Improving a nanobody against a Knr4/Smi1-like protein

The target is a Knr4/Smi1-like domain-containing protein from Actinomycetes.

Target sequence: MTAYDVARLLPAIPDLRALCRTLAALDVVLDPDSDVRYHLYDTEWAPGEELASMYDGAGNEYSVVFTAAGAFVRGFDHESSMSPYASDDDKPWPGVVDSVPDVFRACVEEPAFCDDLVPRVTVCLWREHGDSAWRHGDIAFPEGDEDGADWMFALLTAGTPEAFQDWAQDYYGEPVDLDAVRHFYAGRPLTADVVTALNPAVTPAAIADELAALGHPVR

Starting nanobody, numbered sequentially along the chain: EVQLVESGGGVVQPGGSLRLSCAASGFTFDDYIMYWYRQAAGIERELIAAILLSGKTYYVDSVKGRFTISRDNSENTMYLQMNSLRAEDTGLYYCARVDFLVVGGGLQPLRRSWGQGTLVTVSS

The predicted pose of the binder on its target:
């Protein structure tokens, strides 16, 4: 499964934004004291722009930038043969970023998404407001190797509380209450019961400011 | 406390030059990528230049060859030398820093910290 499959399966921009916020909010509750979380959401990336991030701690990442024009997505699987570092010239794999529209070109060239101006990218998708589908480049995928899109974006393409529960139980090594995950996916405000069900060591008061800052209801 | 203070803006004729400064405090200046943005009236704030940790520089096409970004780590100050100024360069100029978390494979970008801006007006 490649960027082409992810483009067919990703939700539309409003649902994707809500999902990205939900993933970050759940990680705040499940990992309240960490300096390093798997999912992050920043509502003030730039004026009128928001950033959803994933970092797995092993050099793989994605970014979703929500802009006035729509949304831009990049993913980087550092072990993919499609990595710029697997090439002789440190350039993105042919087709991955070549056809990105001008309204998103600044996201491709963003220095924070590059190592010394070499883009960290194996997957690139975009969608303007009004588009009926996510778009991608024209890519000749290498035999036997893929761009990492299937595993990096698995929670976004599934879009279900069950997918998050399964991932989180493996990642955190603890049981994760499914009804509490569903509460967050439904966009419902915090309650003490839901927070306790996810993490008995945490109160709503301890995390309310952080959840409000990323845009999750905290009443 | 991260603080960024821009200065050096003013009124200049087309073809003129200005040098902007961004004084930084509250962080280890030389550990961060530093950025210049500008905002013209009625337009979104746009990235125009950046200086990387390696000392490599980035410029958008509209300013390449006319603007030069530099940094003085001993003074905790970034500069933007603007030459051959045009009417379309008029706007509020911001310096910025990207906040990062340290992760196992590198740095995870978060939000930007912004200055207050300094106004550049290019008019005859």
């Amino acid at each position: 499964m490649t960027a082409y499959d992810v483009a067919r399966l990703l939700p539309a921009i409003p649902d994707l934004r809500a999902l990205c916020r939900t993933l970050a909010a759940l990680d705040v509750v499940l990992d309240p004291d960490s300096d390093v979380r798997y999912h992050l959401y920043d509502t003030e990336w730039a004026p009128g722009e928001e950033l959803a991030s994933m970092y797995d701690g092993a050099g793989n990442e994605y970014s979703v930038v929500f802009t006035a024009a729509g949304a831009f997505v990049r993913g980087f699987d550092h072990e993919s043969s499609m990595s710029p570092y697997a090439s002789d010239d440190d350039k993105p794999w042919p087709g991955v970023v070549d056809s990105v529209p001008d309204v998103f070109r600044a996201c491709v060239e963003e220095p924070a998404f590059c190592d010394d101006l070499v883009p960290r990218v194996t997957v690139c998708l975009w969608r303007e407001h009004g588009d009926s589908a996510w778009r991608h480049g024209d890519i000749a995928f290498p035999e036997g190797d893929e761009d990492g899109a299937d595993w990096m974006f698995a929670l976004l393409t599934a879009g279900t509380p069950e997918a998050f529960q399964d991932w989180a139980q493996d990642y955190y090594g603890e049981p994760v209450d499914l009804d509490a995950v569903r509460h967050f996916y439904a966009g419902r405000p915090l309650t003490a019961d839901v927070v306790t069900a996810l993490n008995p060591a945490v109160t709503p008061a301890a995390i309310a400011d952080e959840l409000a800052a990323l845009g999750h209801p905290v009443r | 406390e991260v603080q960024l203070v821009e200065s050096g803006g003013g009124v200049v004729q087309p073809g003129g030059s200005l040098r902007l400064s961004c004084a930084a405090s509250g962080f280890t200046f030389d550990d961060y990528i530093m950025y210049w943005y500008r905002q013209a009236a009625g337009i979104e704030r746009e990235l125009i230049a950046a200086i990387l940790l390696s000392g490599k520089t980035y410029y958008v096409d509209s300013v390449k060859g006319r603007f030069t970004i530099s940094r003085d780590n001993s003074e905790n100050t970034m500069y933007l030398q603007m030459n051959s100024l045009r009417a379309e360069d008029t706007g509020l100029y911001y310096c910025a820093r990207v906040d990062f978390l340290v992760v196992g494979g590198g740095l995870q970008p978060l939000r930007r910290s912004w200055g207050q801006g300094t106004l550049v007006t290019v008019s005859s």

All structures here are computed rather than measured, so read every effect on binding as a prediction.

Step 1 makes L101W, V103G and P109R in CDR3, and the variant is predicted to bind far worse than the start. Originally, Leu101 rests against target Asp35, Val103 against target Val36 and Tyr55, and Pro109 against target Trp45 and Phe113. The variant has no reliable bound position, so its contacts are unknown. Glycine removes a packing side chain, arginine puts a flexible, charged chain in place of a compact ring, and tryptophan adds bulk, so any of them could be responsible. The start remains the running best.

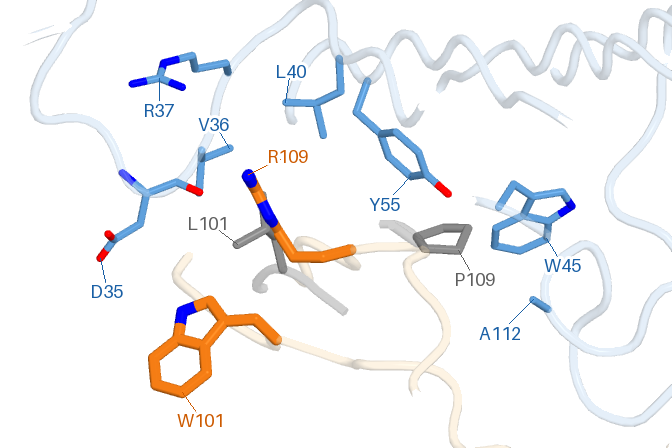
P109R and L101W are overlaid on the earlier pose near target Asp35, Trp45 and Tyr55, with old side chains in gray, new ones in orange and target residues in blue. Dashes in these pictures mark polar contacts in a single prediction; some don't hold up in repeat predictions, and the text doesn't count them.

Step 2 pairs Y35F with G104D, which is expected to hurt badly. Tyr35 in CDR1 lies against target Pro111 and hydrogen bonds to target Glu110 and the Ala112 backbone, while Gly104 has no steady partner. No convincing complex emerges. Phenylalanine keeps the ring but lacks the bonding hydroxyl, a plausible cause, although an aspartate in CDR3 may also suit this acidic target poorly.

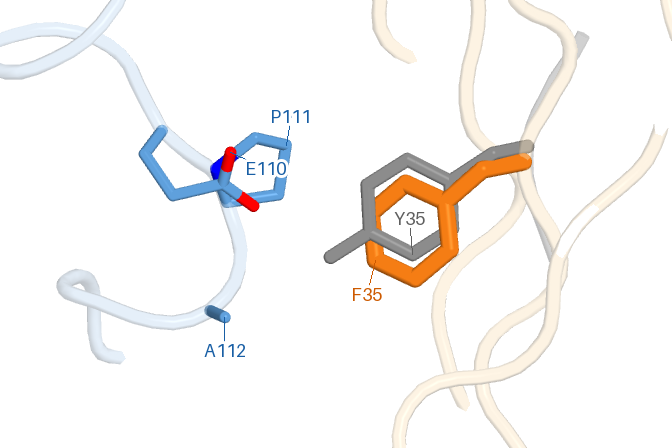
Y35F is shown beside target Glu110, Pro111 and Ala112.

With Y58N and G105Y in step 3, the nanobody is predicted to bind much worse. Tyr58 in CDR2 hydrogen bonds to target Glu109 and lies across it and the target's Pro111 and Leu117. The variant cannot be placed with confidence, but asparagine is probably too small to cover that surface. Gly105 makes no lasting contact, though a tyrosine there could reshape the loop.

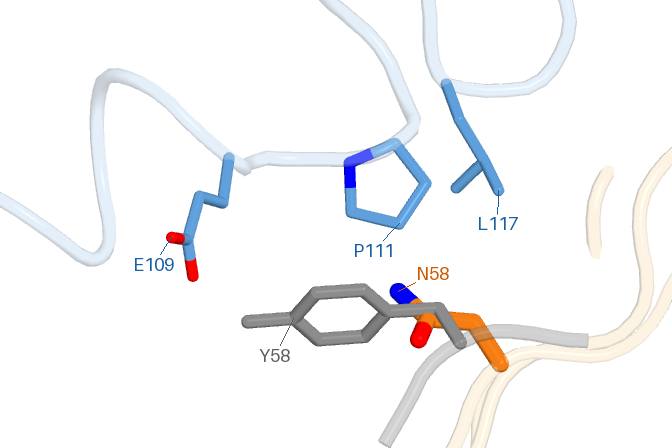
Y58N appears with target Glu109, Pro111 and Leu117.

Step 4, S54N with L107V, is predicted to impair binding. Ser54 in CDR2 hydrogen bonds to target Asp116, whereas Leu107 in CDR3 has no consistent contact. A longer asparagine may not reproduce the serine's geometry, but the new binding position is uncertain and the two effects cannot be separated.

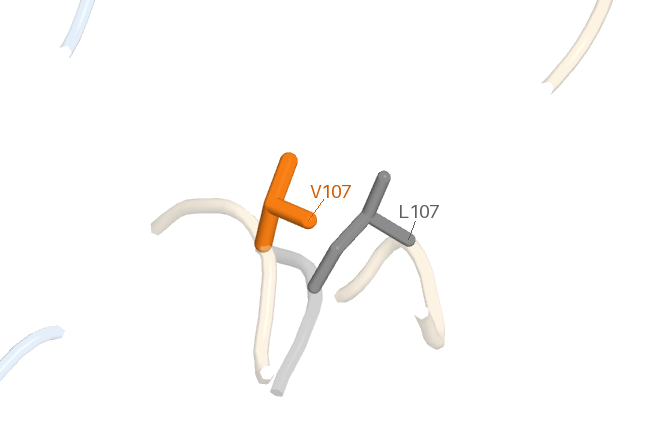
L107V is shown with no target residue close enough to draw.

Step 5 combines V103G and R111P, and the modelled interface deteriorates sharply. In the running best, Val103 meets target Val36 and Tyr55, and the Arg111 backbone hydrogen bonds to Asp42 in a target strand. The variant finds no dependable pose. Proline restricts the backbone and has no amide hydrogen, so it could disrupt that bond, while glycine again strips away the valine's packing surface.

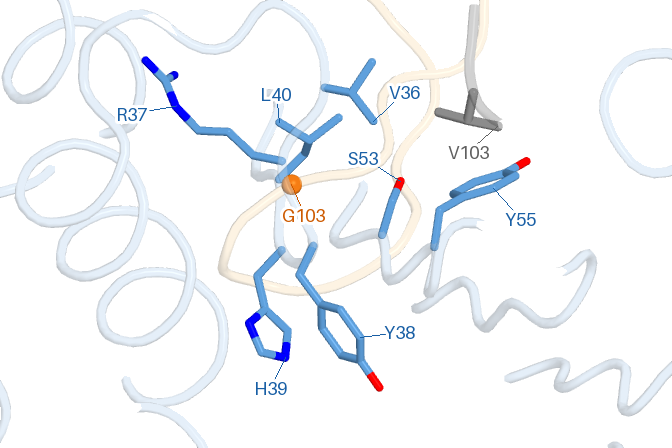
V103G is overlaid on the earlier pose near target Val36, Leu40 and Tyr55.

In step 6, Y35E and T57A are expected to hurt. Tyr35's hydrogen bonds and packing give way to a glutamate close to target Glu110, where the like charges probably repel. Ala57 loses the threonine's faint touch on target Leu117. Packing also disappears between binder Lys56 and target Asp116, binder Tyr58 and target Glu109, and binder Val98 and target Trp45.

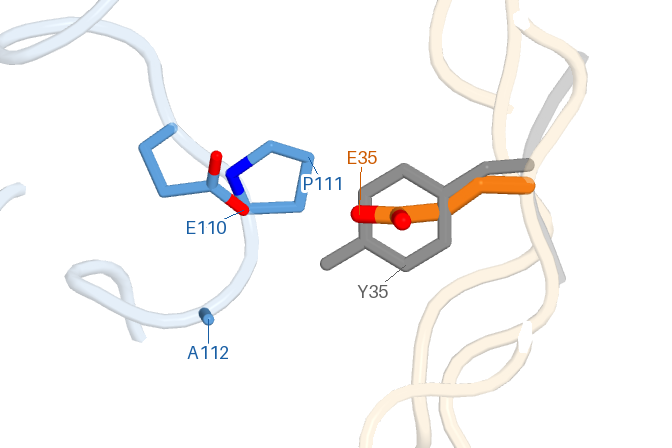
Y35E is drawn with target Glu110, Pro111 and Ala112.

Step 7 introduces L52F, L101F and R112K, and the result is predicted to bind far better. Leu52 in CDR2 reaches target Asp116 and Leu117, while Phe52 also reaches Pro111 and Cys114, suggesting that the broad ring fits this target loop more fully. Phe101 keeps target Asp35 and adds Val36 and Leu40. Lys112 retains the packing against target Trp45 and the salt bridge to Glu110, but loses arginine's hydrogen bond to the Trp45 backbone. This step alone cannot divide the credit. All three mutations carry forward as the running best.

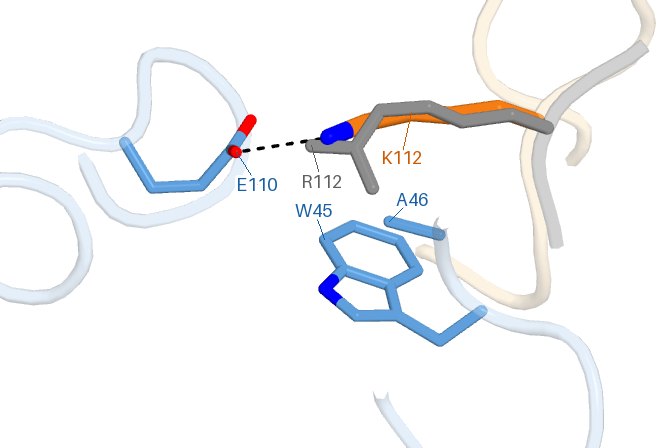
R112K is shown next to target Trp45, Ala46 and Glu110.

Step 8 tries F52K, V103E and Q108F, which are predicted to impair binding severely. Lysine replaces the ring spanning target Pro111 and Leu117, and glutamate replaces a valine resting on target Val36. Putting charges against these nonpolar groups is likely costly, and phenylalanine may not fit where Gln108 meets target Tyr55. There is no trustworthy pose in which to check this.

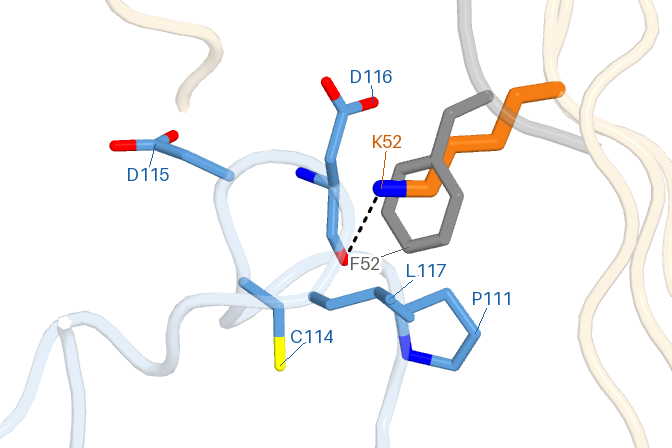
F52K appears with target Pro111, Cys114, Asp116 and Leu117.

After Y35R, G104R and K112R in step 9, the design is predicted to bind far worse, with no settled position on the target. Arginine might seem a natural partner for target Glu110, but it probably cannot copy Tyr35's combination of ring packing and hydrogen bonds. Gly104 grazes target Gly57 and may have little room to grow. Arg112 is a less likely culprit, since the starting complex accommodates it.

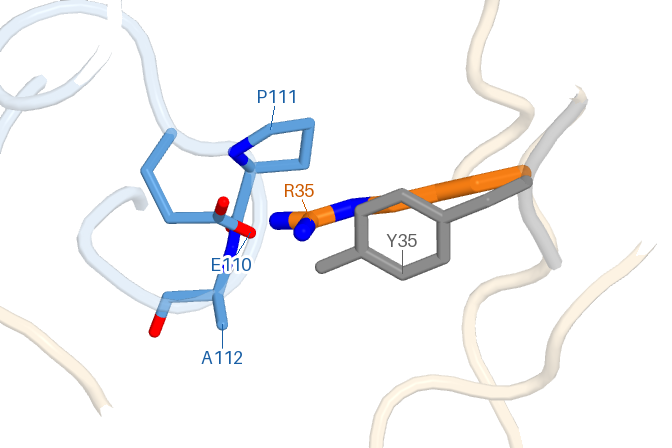
Y35R is overlaid on the earlier pose beside target Glu110, Pro111 and Ala112.

Step 10 makes the reversions F52L and K112R, and the modelled interface deteriorates greatly. Leu52 holds only target Asp116, giving up Pro111, Cys114 and Leu117. Binder Ile33 also leaves target Pro111, although binder Phe100 gains target Ala112. Arg112 keeps the lysine's contacts and adds a backbone hydrogen bond to target Asp42, so the missing ring at position 52 looks the likelier cause.

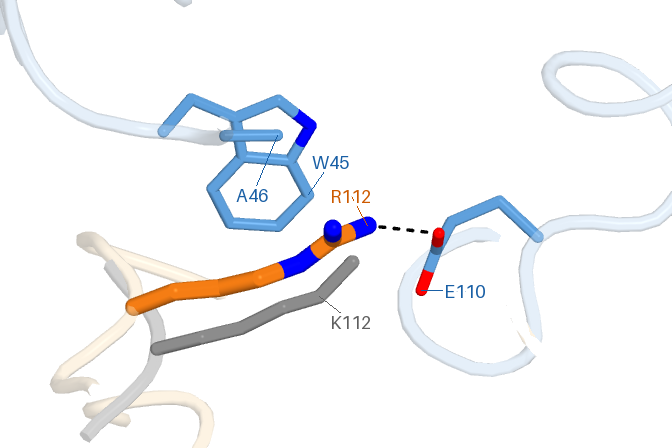
K112R is drawn with target Trp45, Ala46 and Glu110.

F52Y, K56R and K112T, in step 11, are expected to hurt considerably. Tyr52 keeps the ring's contacts and adds a hydrogen bond to the target Leu117 backbone. However, Arg56 lacks Lys56's salt bridge to target Asp116, and Thr112 trades the target Glu110 salt bridge and Trp45 packing for a bond to the Trp45 backbone. Other CDR3 contacts come and go. The lost charge pairs may outweigh the gains, so tyrosine itself cannot be judged.

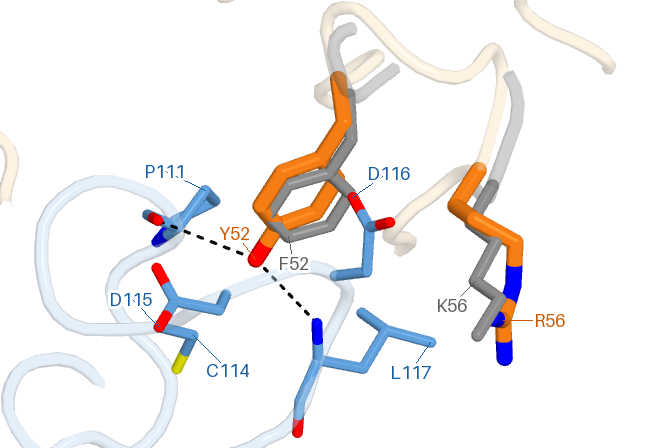
F52Y and K56R are shown near target Pro111, Cys114, Asp116 and Leu117.

Step 12 brings F101I, L110P and R111D, and the variant is predicted to bind much worse. In the running best, Phe101 and Leu110 both touch target Leu40, and Arg111 forms a salt bridge with target Asp42. The new contacts cannot be established, but aspartate would be expected to turn that attraction into repulsion. Proline may also distort CDR3, and isoleucine offers less surface than phenylalanine.

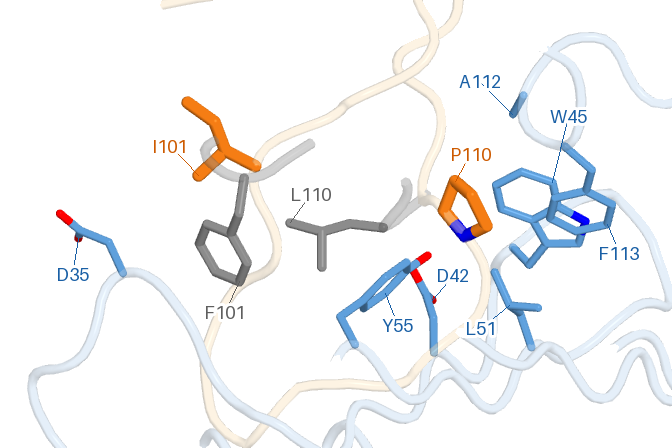
L110P and F101I are overlaid on the earlier pose near target Asp35, Asp42, Trp45 and Tyr55.

In step 13, Y35W and F52R are predicted to impair binding heavily. Both replace rings that sit against target Pro111, and no reliable complex results. Tryptophan is bulkier than tyrosine and lacks its hydroxyl, while arginine probably covers the target loop less well than phenylalanine, despite the nearby target Asp116.

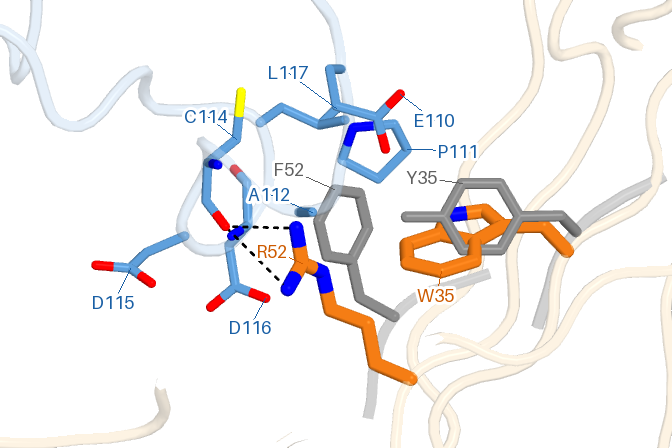
F52R and Y35W appear with target Glu110, Pro111, Cys114 and Asp116.

Step 14 makes Y35N, T57Q and R111Y, and the modelled interface deteriorates markedly. Asn35 only brushes target Glu110 and Pro111, without the tyrosine's hydrogen bonds. Tyr111 skims target Asp42 and Trp45 and cannot supply the salt bridge. Gln57 stays as marginal to target Leu117 as threonine, which points toward the other two mutations.

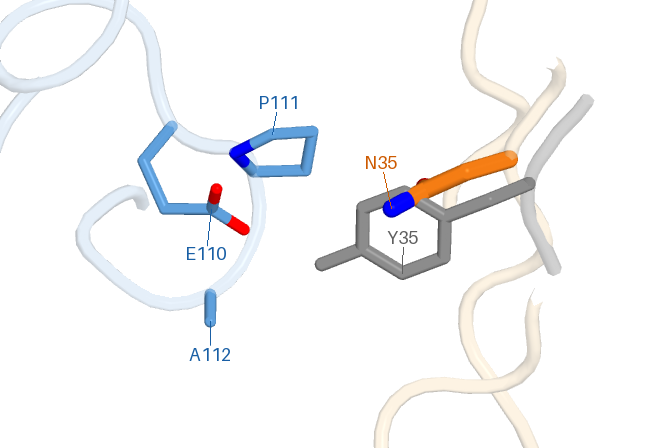
Y35N is shown with target Glu110, Pro111 and Ala112.

Step 15 applies F101L and K112R, which are predicted to improve binding. Arg112 keeps the target Glu110 salt bridge and Trp45 packing, regains the hydrogen bond to the Trp45 backbone, and reaches Ala46. The binder's framework residues Tyr37 and Glu44 also settle against target Pro47. These gains may outweigh Leu101 giving up target Val36 and Leu40, and binder Val98 leaving target Ala112. This becomes the running best, with Phe52 retained.

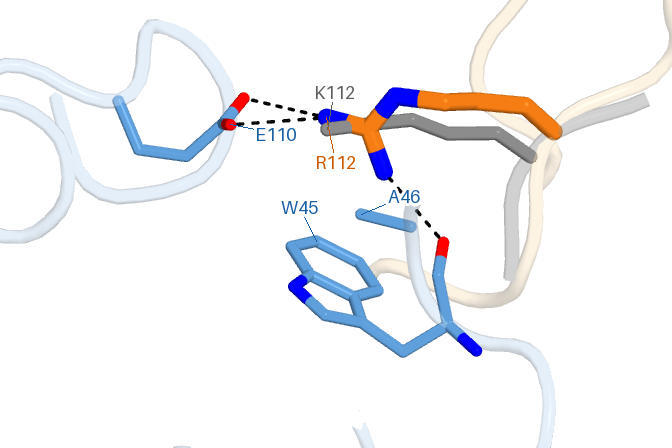
K112R appears beside target Trp45, Ala46 and Glu110.

Step 16 combines D30E, F52L and G105D, and is expected to hurt a great deal. Leu52 keeps target Asp116 and Leu117 but loses Pro111 and Cys114. Asp105 loses glycine's light touch on target Gly57 and Gly59, and binder position 30 has no steady contact either way. The result fits a need for the ring at 52, though the added charge may contribute.

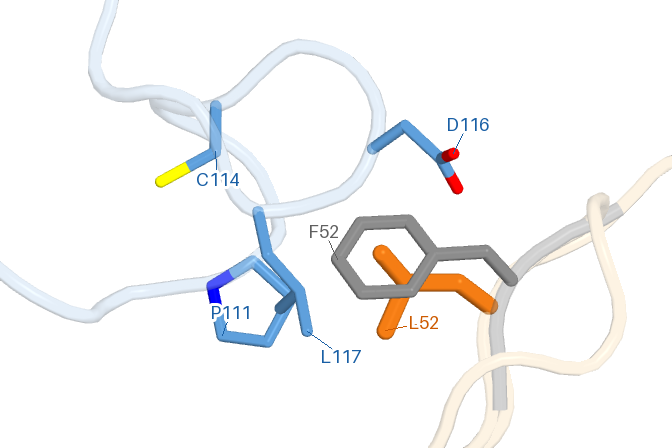
F52L is drawn with target Pro111, Cys114, Asp116 and Leu117.

The overall best is the design from step 15: EVQLVESGGGVVQPGGSLRLSCAASGFTFDDYIMYWYRQAAGIERELIAAIFLSGKTYYVDSVKGRFTISRDNSENTMYLQMNSLRAEDTGLYYCARVDFLVVGGGLQPLRRSWGQGTLVTVSS

It is predicted to bind far better than the start, and its modelled interface is a confident one. It differs from the start only by L52F, which isolates that mutation as the source of the net gain.

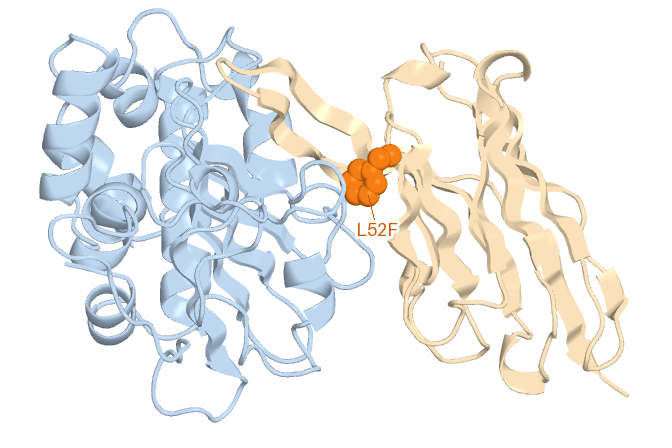
The final complex shows the target in pale blue and the binder in pale orange, with the L52F side chain as orange spheres.

The predictions favor a binder that surrounds the target's Glu109 to Leu117 stretch, especially Pro111, with aromatic rings. Phenylalanine at binder position 52 has the clearest support. Tyrosines at 35 and 58 appear to serve through both packing and hydrogen bonds, while Ser54 and Lys56 meet target Asp116. Support for positions other than 52 comes from contacts and combined mutations, so it is less certain.

In CDR3, the predictions favor compact nonpolar side chains, with Val103 against target Val36 and Tyr55 and Pro109 against target Trp45 and Phe113. They also favor arginines at 111 and 112, paired with target Asp42, Glu44 and Glu110, and leucine suffices at 101. They argue against replacing Tyr35, shrinking or charging position 52, putting acidic residues near the target's own, and introducing glycine or proline where CDR3 already makes contact.